# Editing a minibinder against a Paenibacillus dipeptidylpeptidase IV N-terminal domain

A lone tryptophan, set among hydrophobic strands and acidic side chains, marks the site studied here. The target was a dipeptidylpeptidase IV N-terminal domain-containing protein from an unclassified Paenibacillus, possibly a single domain of it. All structures and binding effects came from computation, not measurement.

Target sequence: MYVNGTESQVSSSGKALSLDWSADGVLLSYVEEDGENPPQQSVKIYDVSTKKTIKIYKGYLSRWTPHGSILAYKYSTVLNVSDLKKFNNAAIGVDEYVWIPDGSGFILSKNGDLTPEG

Starting binder, 86 residues: RTYSVTFRFRLRDGRFADVTIRADRPPRLRDLADLAVRARDDVRARFGPDRVDFFAAFRYGGRAFVFLPLDPRRDRAFPFRLRDLR

The predicted pose of the binder on its target:
Amino acid sequence: MYVNGTESQVSSSGKALSLDWSADGVLLSYVEEDGENPPQQSVKIYDVSTKKTIKIYKGYLSRWTPHGSILAYKYSTVLNVSDLKKFNNAAIGVDEYVWIPDGSGFILSKNGDLTPEG
Amino acid sequence: RTYSVTFRFRLRDGRFADVTIRADRPPRLRDLADLAVRARDDVRARFGPDRVDFFAAFRYGGRAFVFLPLDPRRDRAFPFRLRDLR
Repeated sequence: MYVNGTESQVSSSGKALSLDWSADGVLLSYVEEDGENPPQQSVKIYDVSTKKTIKIYKGYLSRWTPHGSILAYKYSTVLNVSDLKKFNNAAIGVDEYVWIPDGSGFILSKNGDLTPEG
Repeated sequence: RTYSVTFRFRLRDGRFADVTIRADRPPRLRDLADLAVRARDDVRARFGPDRVDFFAAFRYGGRAFVFLPLDPRRDRAFPFRLRDLR
């Protein structure tokens, strides 16, 4: 996988998924399977300005906040949030999620067990 | 057919505020995110911005959804307990 028209190769496997740019265009996130059995998926974060992979998290379906450099990703039913220094489990039992357009939070689906009043 | 989404927000005094938005087509997940912002702003205008957490829960198409704020303020990211959700 190549970015910015340079001859640098970002992904060693050539099979990157879930490509997403941070809001400032400096960080590229993507998901990559290894060749193991069973396969393992990792979210990798490539810094275009330094041309280095700066973080690797176990997970998938990574999406950057629309404003700034906060990354959301899933591992199993857990939704994680990272500022690239530390991560937190933001919610469990999560099926689908998207960022709210202003970055204030998420809309997420639960496994059908949530209704406050009906 | 008309489709309705009712967003239920928790007020700081523990009561709920409901906002129903109607659509001519079934909203997709991204559409629900846009609608949730509109619903939040409506509740804030009606009850004052300091009486409402951004948190809401709603059901659509037989599936349960949560508006989960990222704000790390006192109210936590998920003010309903998991046991309240079952």

Initially, the binder's fourth strand and the following loop paired with the target backbone at K110, L108, F106 and S104, ending with binder L70 against target W99. The binder's first helix covered target I100 and I107, while binder R40 and R63 formed salt bridges with target D102 and E96, respectively. Each trial edited the best binder so far, called the parent.

## Trial 1: R to M at position 63, L to A at 68, L to M at 70, F to Y at 80

With the parent as the baseline, these edits lowered predicted affinity. Binder M63 lacked the charge to bridge to target E96, the shorter A68 no longer reached target A90, and M70 lost target V81. Position 80 made no steady contact either way. The pose shifted, and no single loss could be blamed.

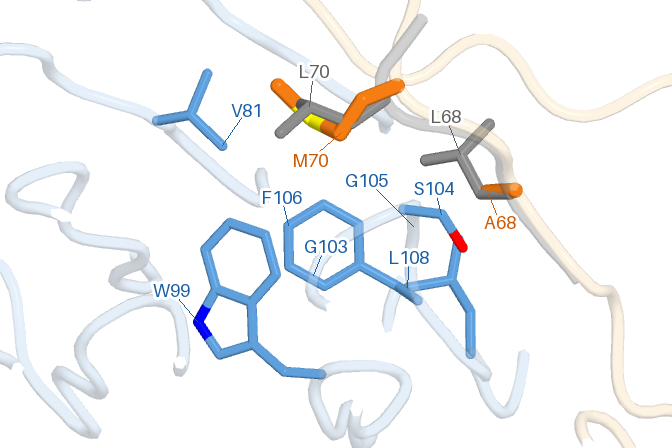
L to M at 70 and L to A at 68 near target W99, F106 and L108, with old side chains gray, new ones orange and the target blue. Dashes in these pictures mark polar contacts in a single prediction; the discussion ignores those that don't recur across predictions.

## Trial 2: A to D at position 33, A to P at 64, F to W at 65, F to L at 67

This variant was expected to bind far more weakly than the parent. It could not be placed reliably. Plausibly, binder D33 brought charge against hydrophobic target I100 and I107, which F67 had also covered, while P64, lacking an amide hydrogen, disturbed strand pairing with target K110 beside the enlarged residue 65.

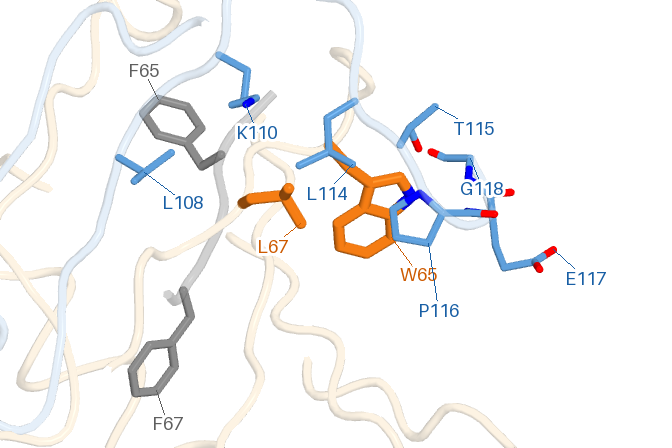
F to L at 67 and F to W at 65, laid onto the parent's pose near target L108, K110 and L114.

## Trial 3: R to F at position 10, D to P at 75

Carrying these edits, the design was probably a weaker binder than the parent. Its placement was uncertain. Neither binder position, in the first strand and a loop respectively, had steadily touched the target, so contacts offered no explanation.

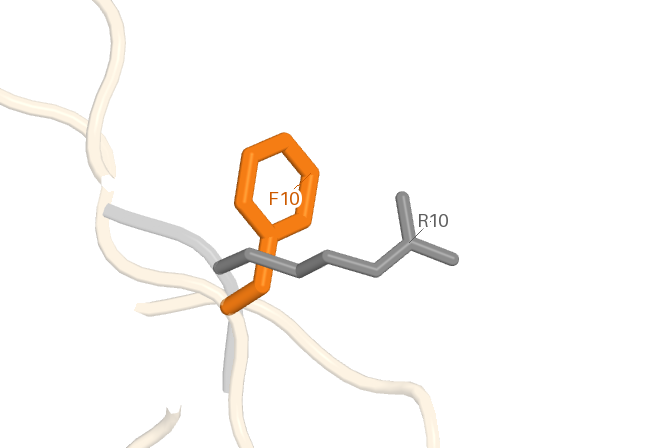
R to F at 10, with no target residue close enough to draw.

## Trial 4: R to F at position 10, A to D at 77

These edits undermined the modelled interaction. Again no dependable pose emerged, and binder loop residue A77 had no steady contact to lose, leaving the cause unclear.

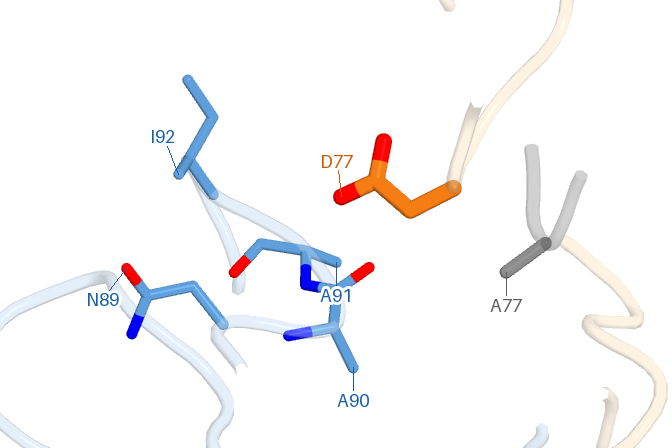
A to D at 77, laid onto the parent's pose near target N89 to I92.

## Trial 5: R to F at position 10, I to R at 21, V to L at 37, D to P at 75

This variant showed better predicted binding and became the parent. In the binder helix, V37 had only grazed target I100 and P101; the longer leucine settled against both and reached D102. Binder L82 also met target L114. The other edited residues made no steady contacts, so filling space at 37 was a plausible but unisolated cause.

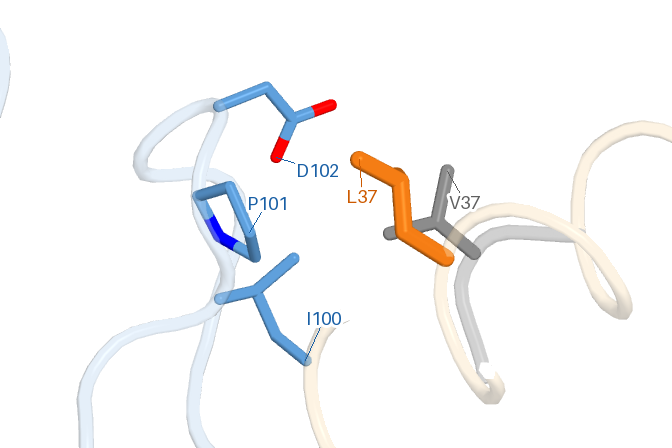
V to L at 37 beside target I100, P101 and D102.

## Trial 6: S to R at position 4, L to P at 70

Relative to the parent, this pair lowered computed affinity. Binder P70 still touched target W99 but lost V81 and the backbone hydrogen bond to S104, consistent with proline's missing amide hydrogen. Position 4 stayed clear of the target.

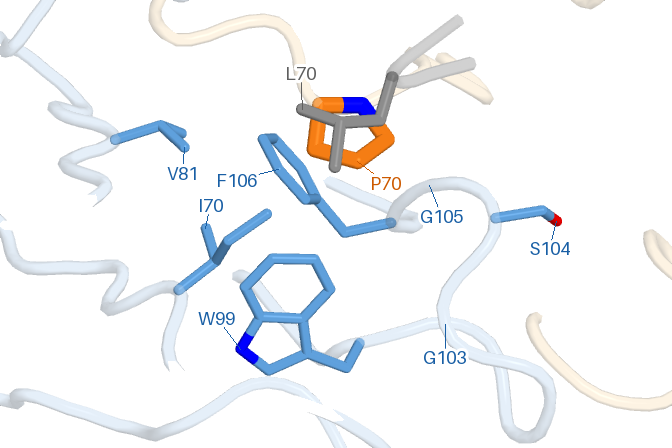
L to P at 70 near target V81, W99 and S104.

## Trial 7: S to R at position 4, D to F at 53

This variant was predicted to bind more strongly than the parent and replaced it. Neither the strand residue 4 nor the loop residue 53 steadily touched the target, and binder L68 even lost target A90. Contacts did not explain the gain.

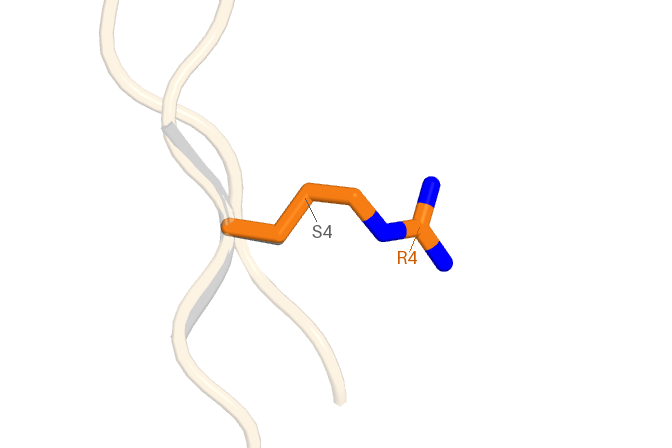
S to R at 4, with no target residue close enough to draw.

## Trial 8: R to E at position 63

With this edit, the binder was predicted to be weaker than the parent. Binder R63 had formed salt bridges with target D95 and E96 and a hydrogen bond with S109. Glutamate kept none of them and was presumably repelled by the acidic pair.

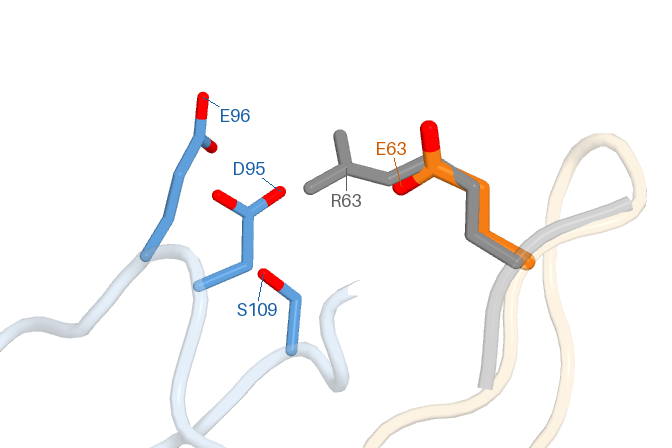
R to E at 63 near target D95, E96 and S109.

## Trial 9: L to N at position 37, L to F at 82

These edits severely undermined the predicted interaction. Binder N37 hydrogen-bonded to target D102 and still touched I100, but lost P101, while binder A36 lost target I107. Binder F82 gained target K110 and L114. Reduced hydrophobic cover along the helix may have outweighed these additions.

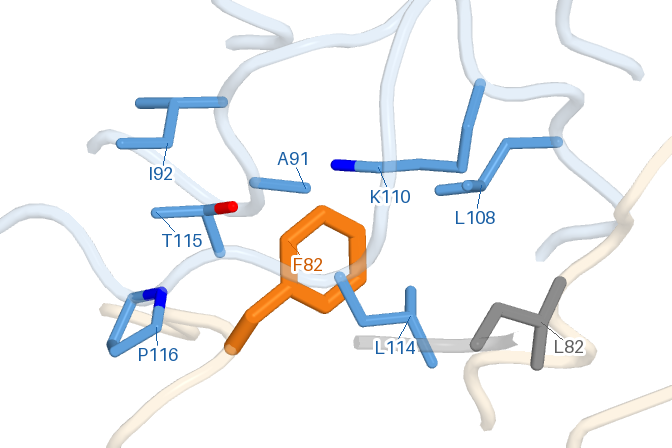
L to F at 82 near target L108, K110 and L114, with the old binder laid onto the new pose.

## Trial 10: V to M at position 66

This variant showed essentially unchanged predicted binding, and the parent was retained. Binder M66 preserved the backbone bond to target L108 and added side-chain contacts with L108, K110 and L114. Binder L68 and R74 also reached target P116, yet the extra contacts brought no clear benefit.

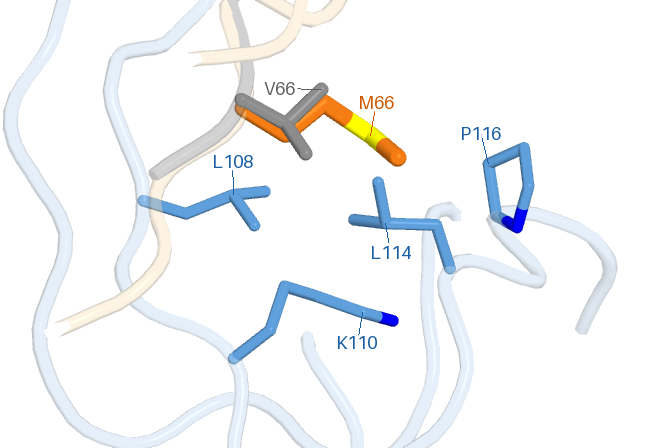
V to M at 66 near target L108, K110 and L114.

## Trial 11: F to L at position 78

This edit kept computed affinity near the parent's baseline and was not adopted. Either side chain in this binder loop rested against target L114, suggesting that the contact did not require an aromatic ring.

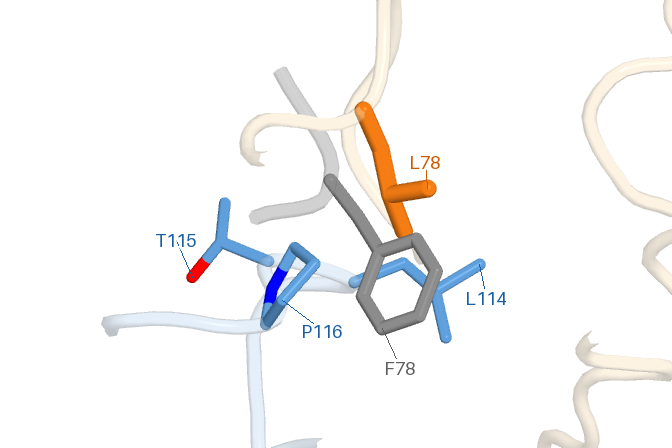
F to L at 78 near target L114, T115 and P116.

## Trial 12: V to S at position 52

This variant was expected to bind more strongly than the parent and was carried forward. Binder loop residue 52 made no steady contact before or after. Elsewhere, binder A64 gained side-chain contact with target K110 and a hydrogen bond to D113, and binder R76 met target A90. The effect was presumably indirect, perhaps through the binder's conformation.

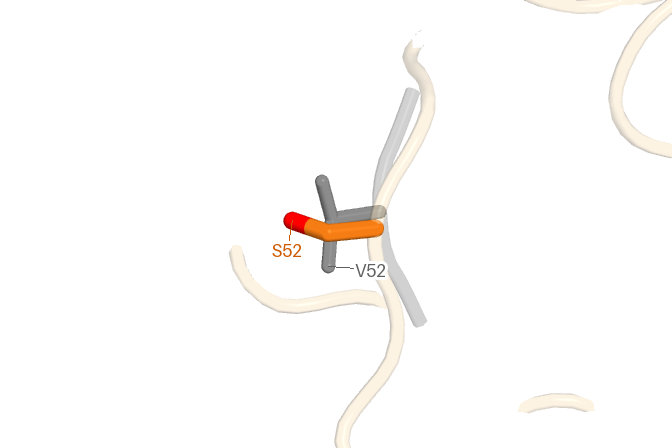
V to S at 52, with no target residue close enough to draw.

## Trial 13: D to P at position 34, L to N at 82

Carrying this pair, the design was probably a far weaker binder than the parent. Binder L82 had by now paired with the backbone of target I92 and nestled against G93, L108 and K110; polar asparagine lost all of this. Binder P34, like aspartate, only brushed target P101 but may have distorted the helix. The pose shifted, erasing the contacts gained in trial 12.

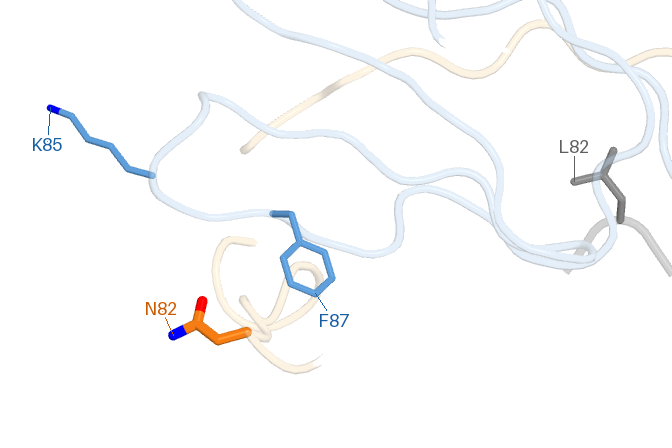
L to N at 82 near target K85 and F87, with the old binder laid onto the new pose.

## Trial 14: L to W at position 29

This single edit greatly undermined the modelled interaction. Binder L29 had lain across target E96, Y97 and V98. Tryptophan left Y97 and spread onto I107, L108 and S109, while binder A64 lost its backbone bond to target K110 and binder A36 lost target I107. The bulky ring apparently crowded the strand pairing.

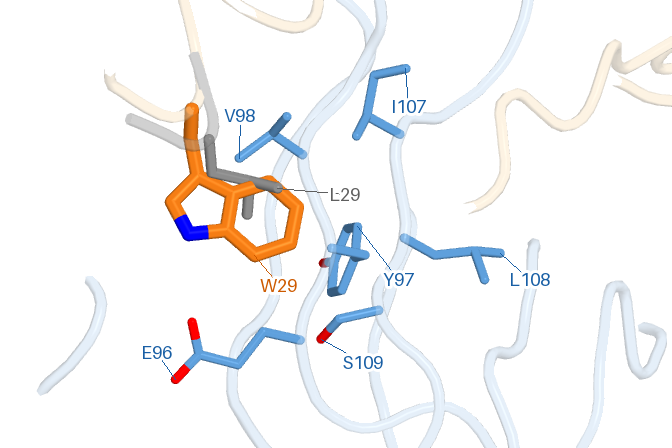
W in place of L at 29, among target E96 to V98 and I107 to S109.

## Trial 15: A to K at position 36, L to K at 70, F to Y at 80, R to Y at 83

This variant showed much poorer predicted binding. No trustworthy pose was found. The lysines replaced binder residues facing target I107 and W99, surfaces likely to disfavor charge. Binder F80 had paired with the target backbone at A90 and I92, whereas R83 was marginal; individual effects could not be separated.

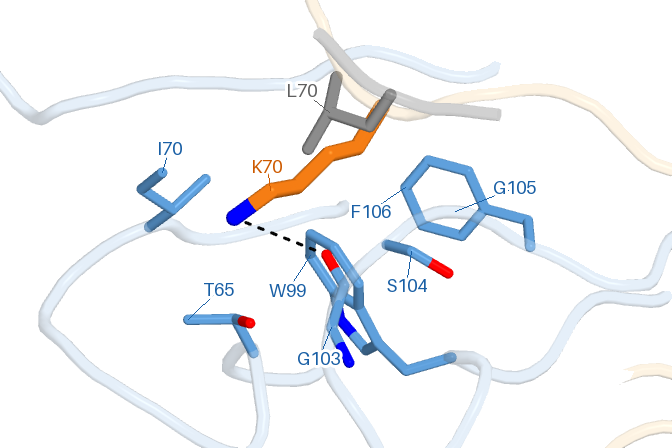
L to K at 70 near target W99, S104 and F106.

## Trial 16: R to E at position 81

Against the parent, this edit left predicted affinity about level and was not kept. Binder residue 81 touched target I92 with either charge, probably through its aliphatic stem, although binder R76 lost target A90.

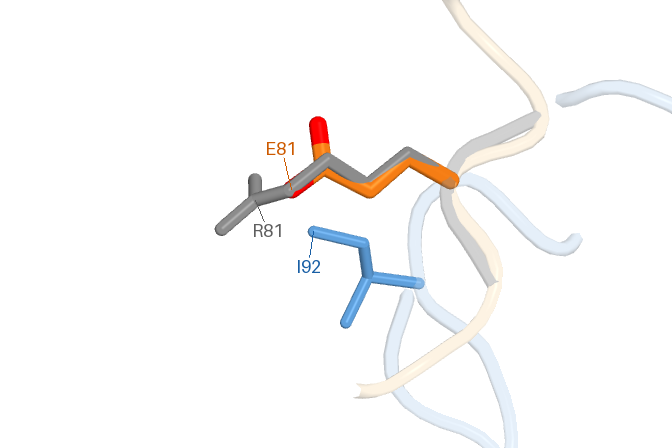
R to E at 81 beside target I92.

## Trial 17: G to P at position 62, R to K at 63, F to L at 65, F to Y at 67

This variant was expected to bind far more weakly than the parent. Binder K63, although positive, lost both salt bridges and the hydrogen bond to target S109. Binder L65 kept target S109, and Y67 kept I100 and I107 while adding a hydrogen bond to S104. Proline may have constrained the loop entering the strand, where binder A64 lost its bond to target D113.

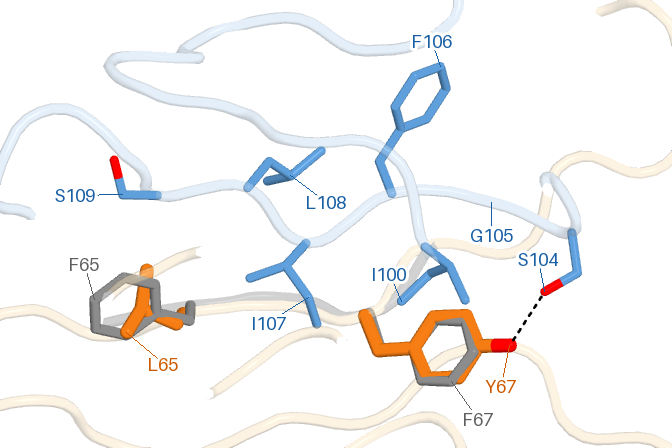
F to Y at 67 and F to L at 65 near target I100, S104, I107 and S109.

## Trial 18: L to I at position 32, R to G at 40, L to K at 68, R to K at 83

With these edits, the binder was predicted to be much weaker than the parent. Binder G40 surrendered the salt bridge to target D102 and the hydrogen bond to S104, and may have loosened the helix. Binder K68 kept its backbone bond to target F106 but placed charge near L108 and A91. Positions 32 and 83 lost faint contacts, and the pose shifted.

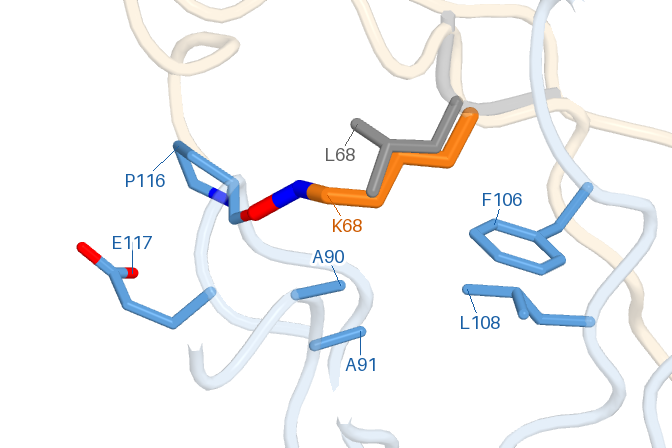
L to K at 68 near target A91, F106 and L108.

## The final design and what the target wants

The best design came from trial 12 and was predicted to bind far better than the start, with a confidently modelled interface. It combined S to R at 4, R to F at 10, I to R at 21, V to L at 37, V to S at 52, D to F at 53 and D to P at 75. Of these, only position 37 steadily touched the target.

Final binder: RTYRVTFRFFLRDGRFADVTRRADRPPRLRDLADLALRARDDVRARFGPDRSFFFAAFRYGGRAFVFLPLDPRRPRAFPFRLRDLR

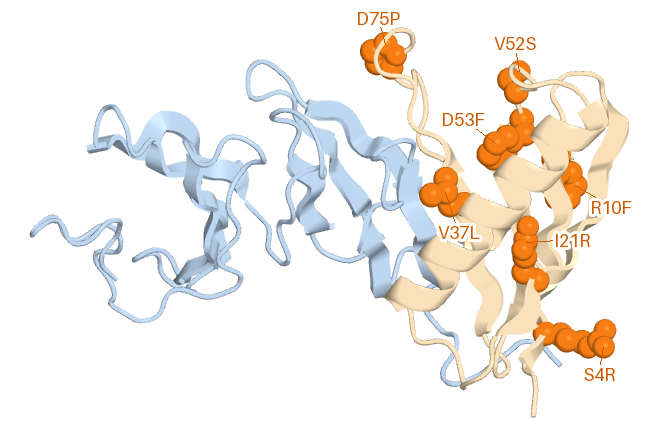
The final complex, with the target pale blue, the binder pale orange and side chains differing from the start as orange spheres.

The predictions favored backbone pairing on two fronts: binder 64, 66, 68 and 70 along target K110 to S104, and binder 80 and 82 along target A90 to I92. They also favored fitted hydrophobic side chains, with binder A33, A36, L37, F58 and F67 over target I100 and I107, L29 across E96 to V98, L70 against W99 and L82 against L108. Arginines at binder 40 and 63 suited target D102 and the D95–E96 pair. Positions 66, 78 and 81 tolerated the substitutions tried.

The clearest things to avoid, each tested alone, were tryptophan at 29 and glutamate at 63. Combined edits also argued, less directly, against proline at the backbone-pairing positions 64 and 70, polar or charged residues on the hydrophobic patches, and loss of either arginine. Additional contacts alone did not guarantee better predicted binding.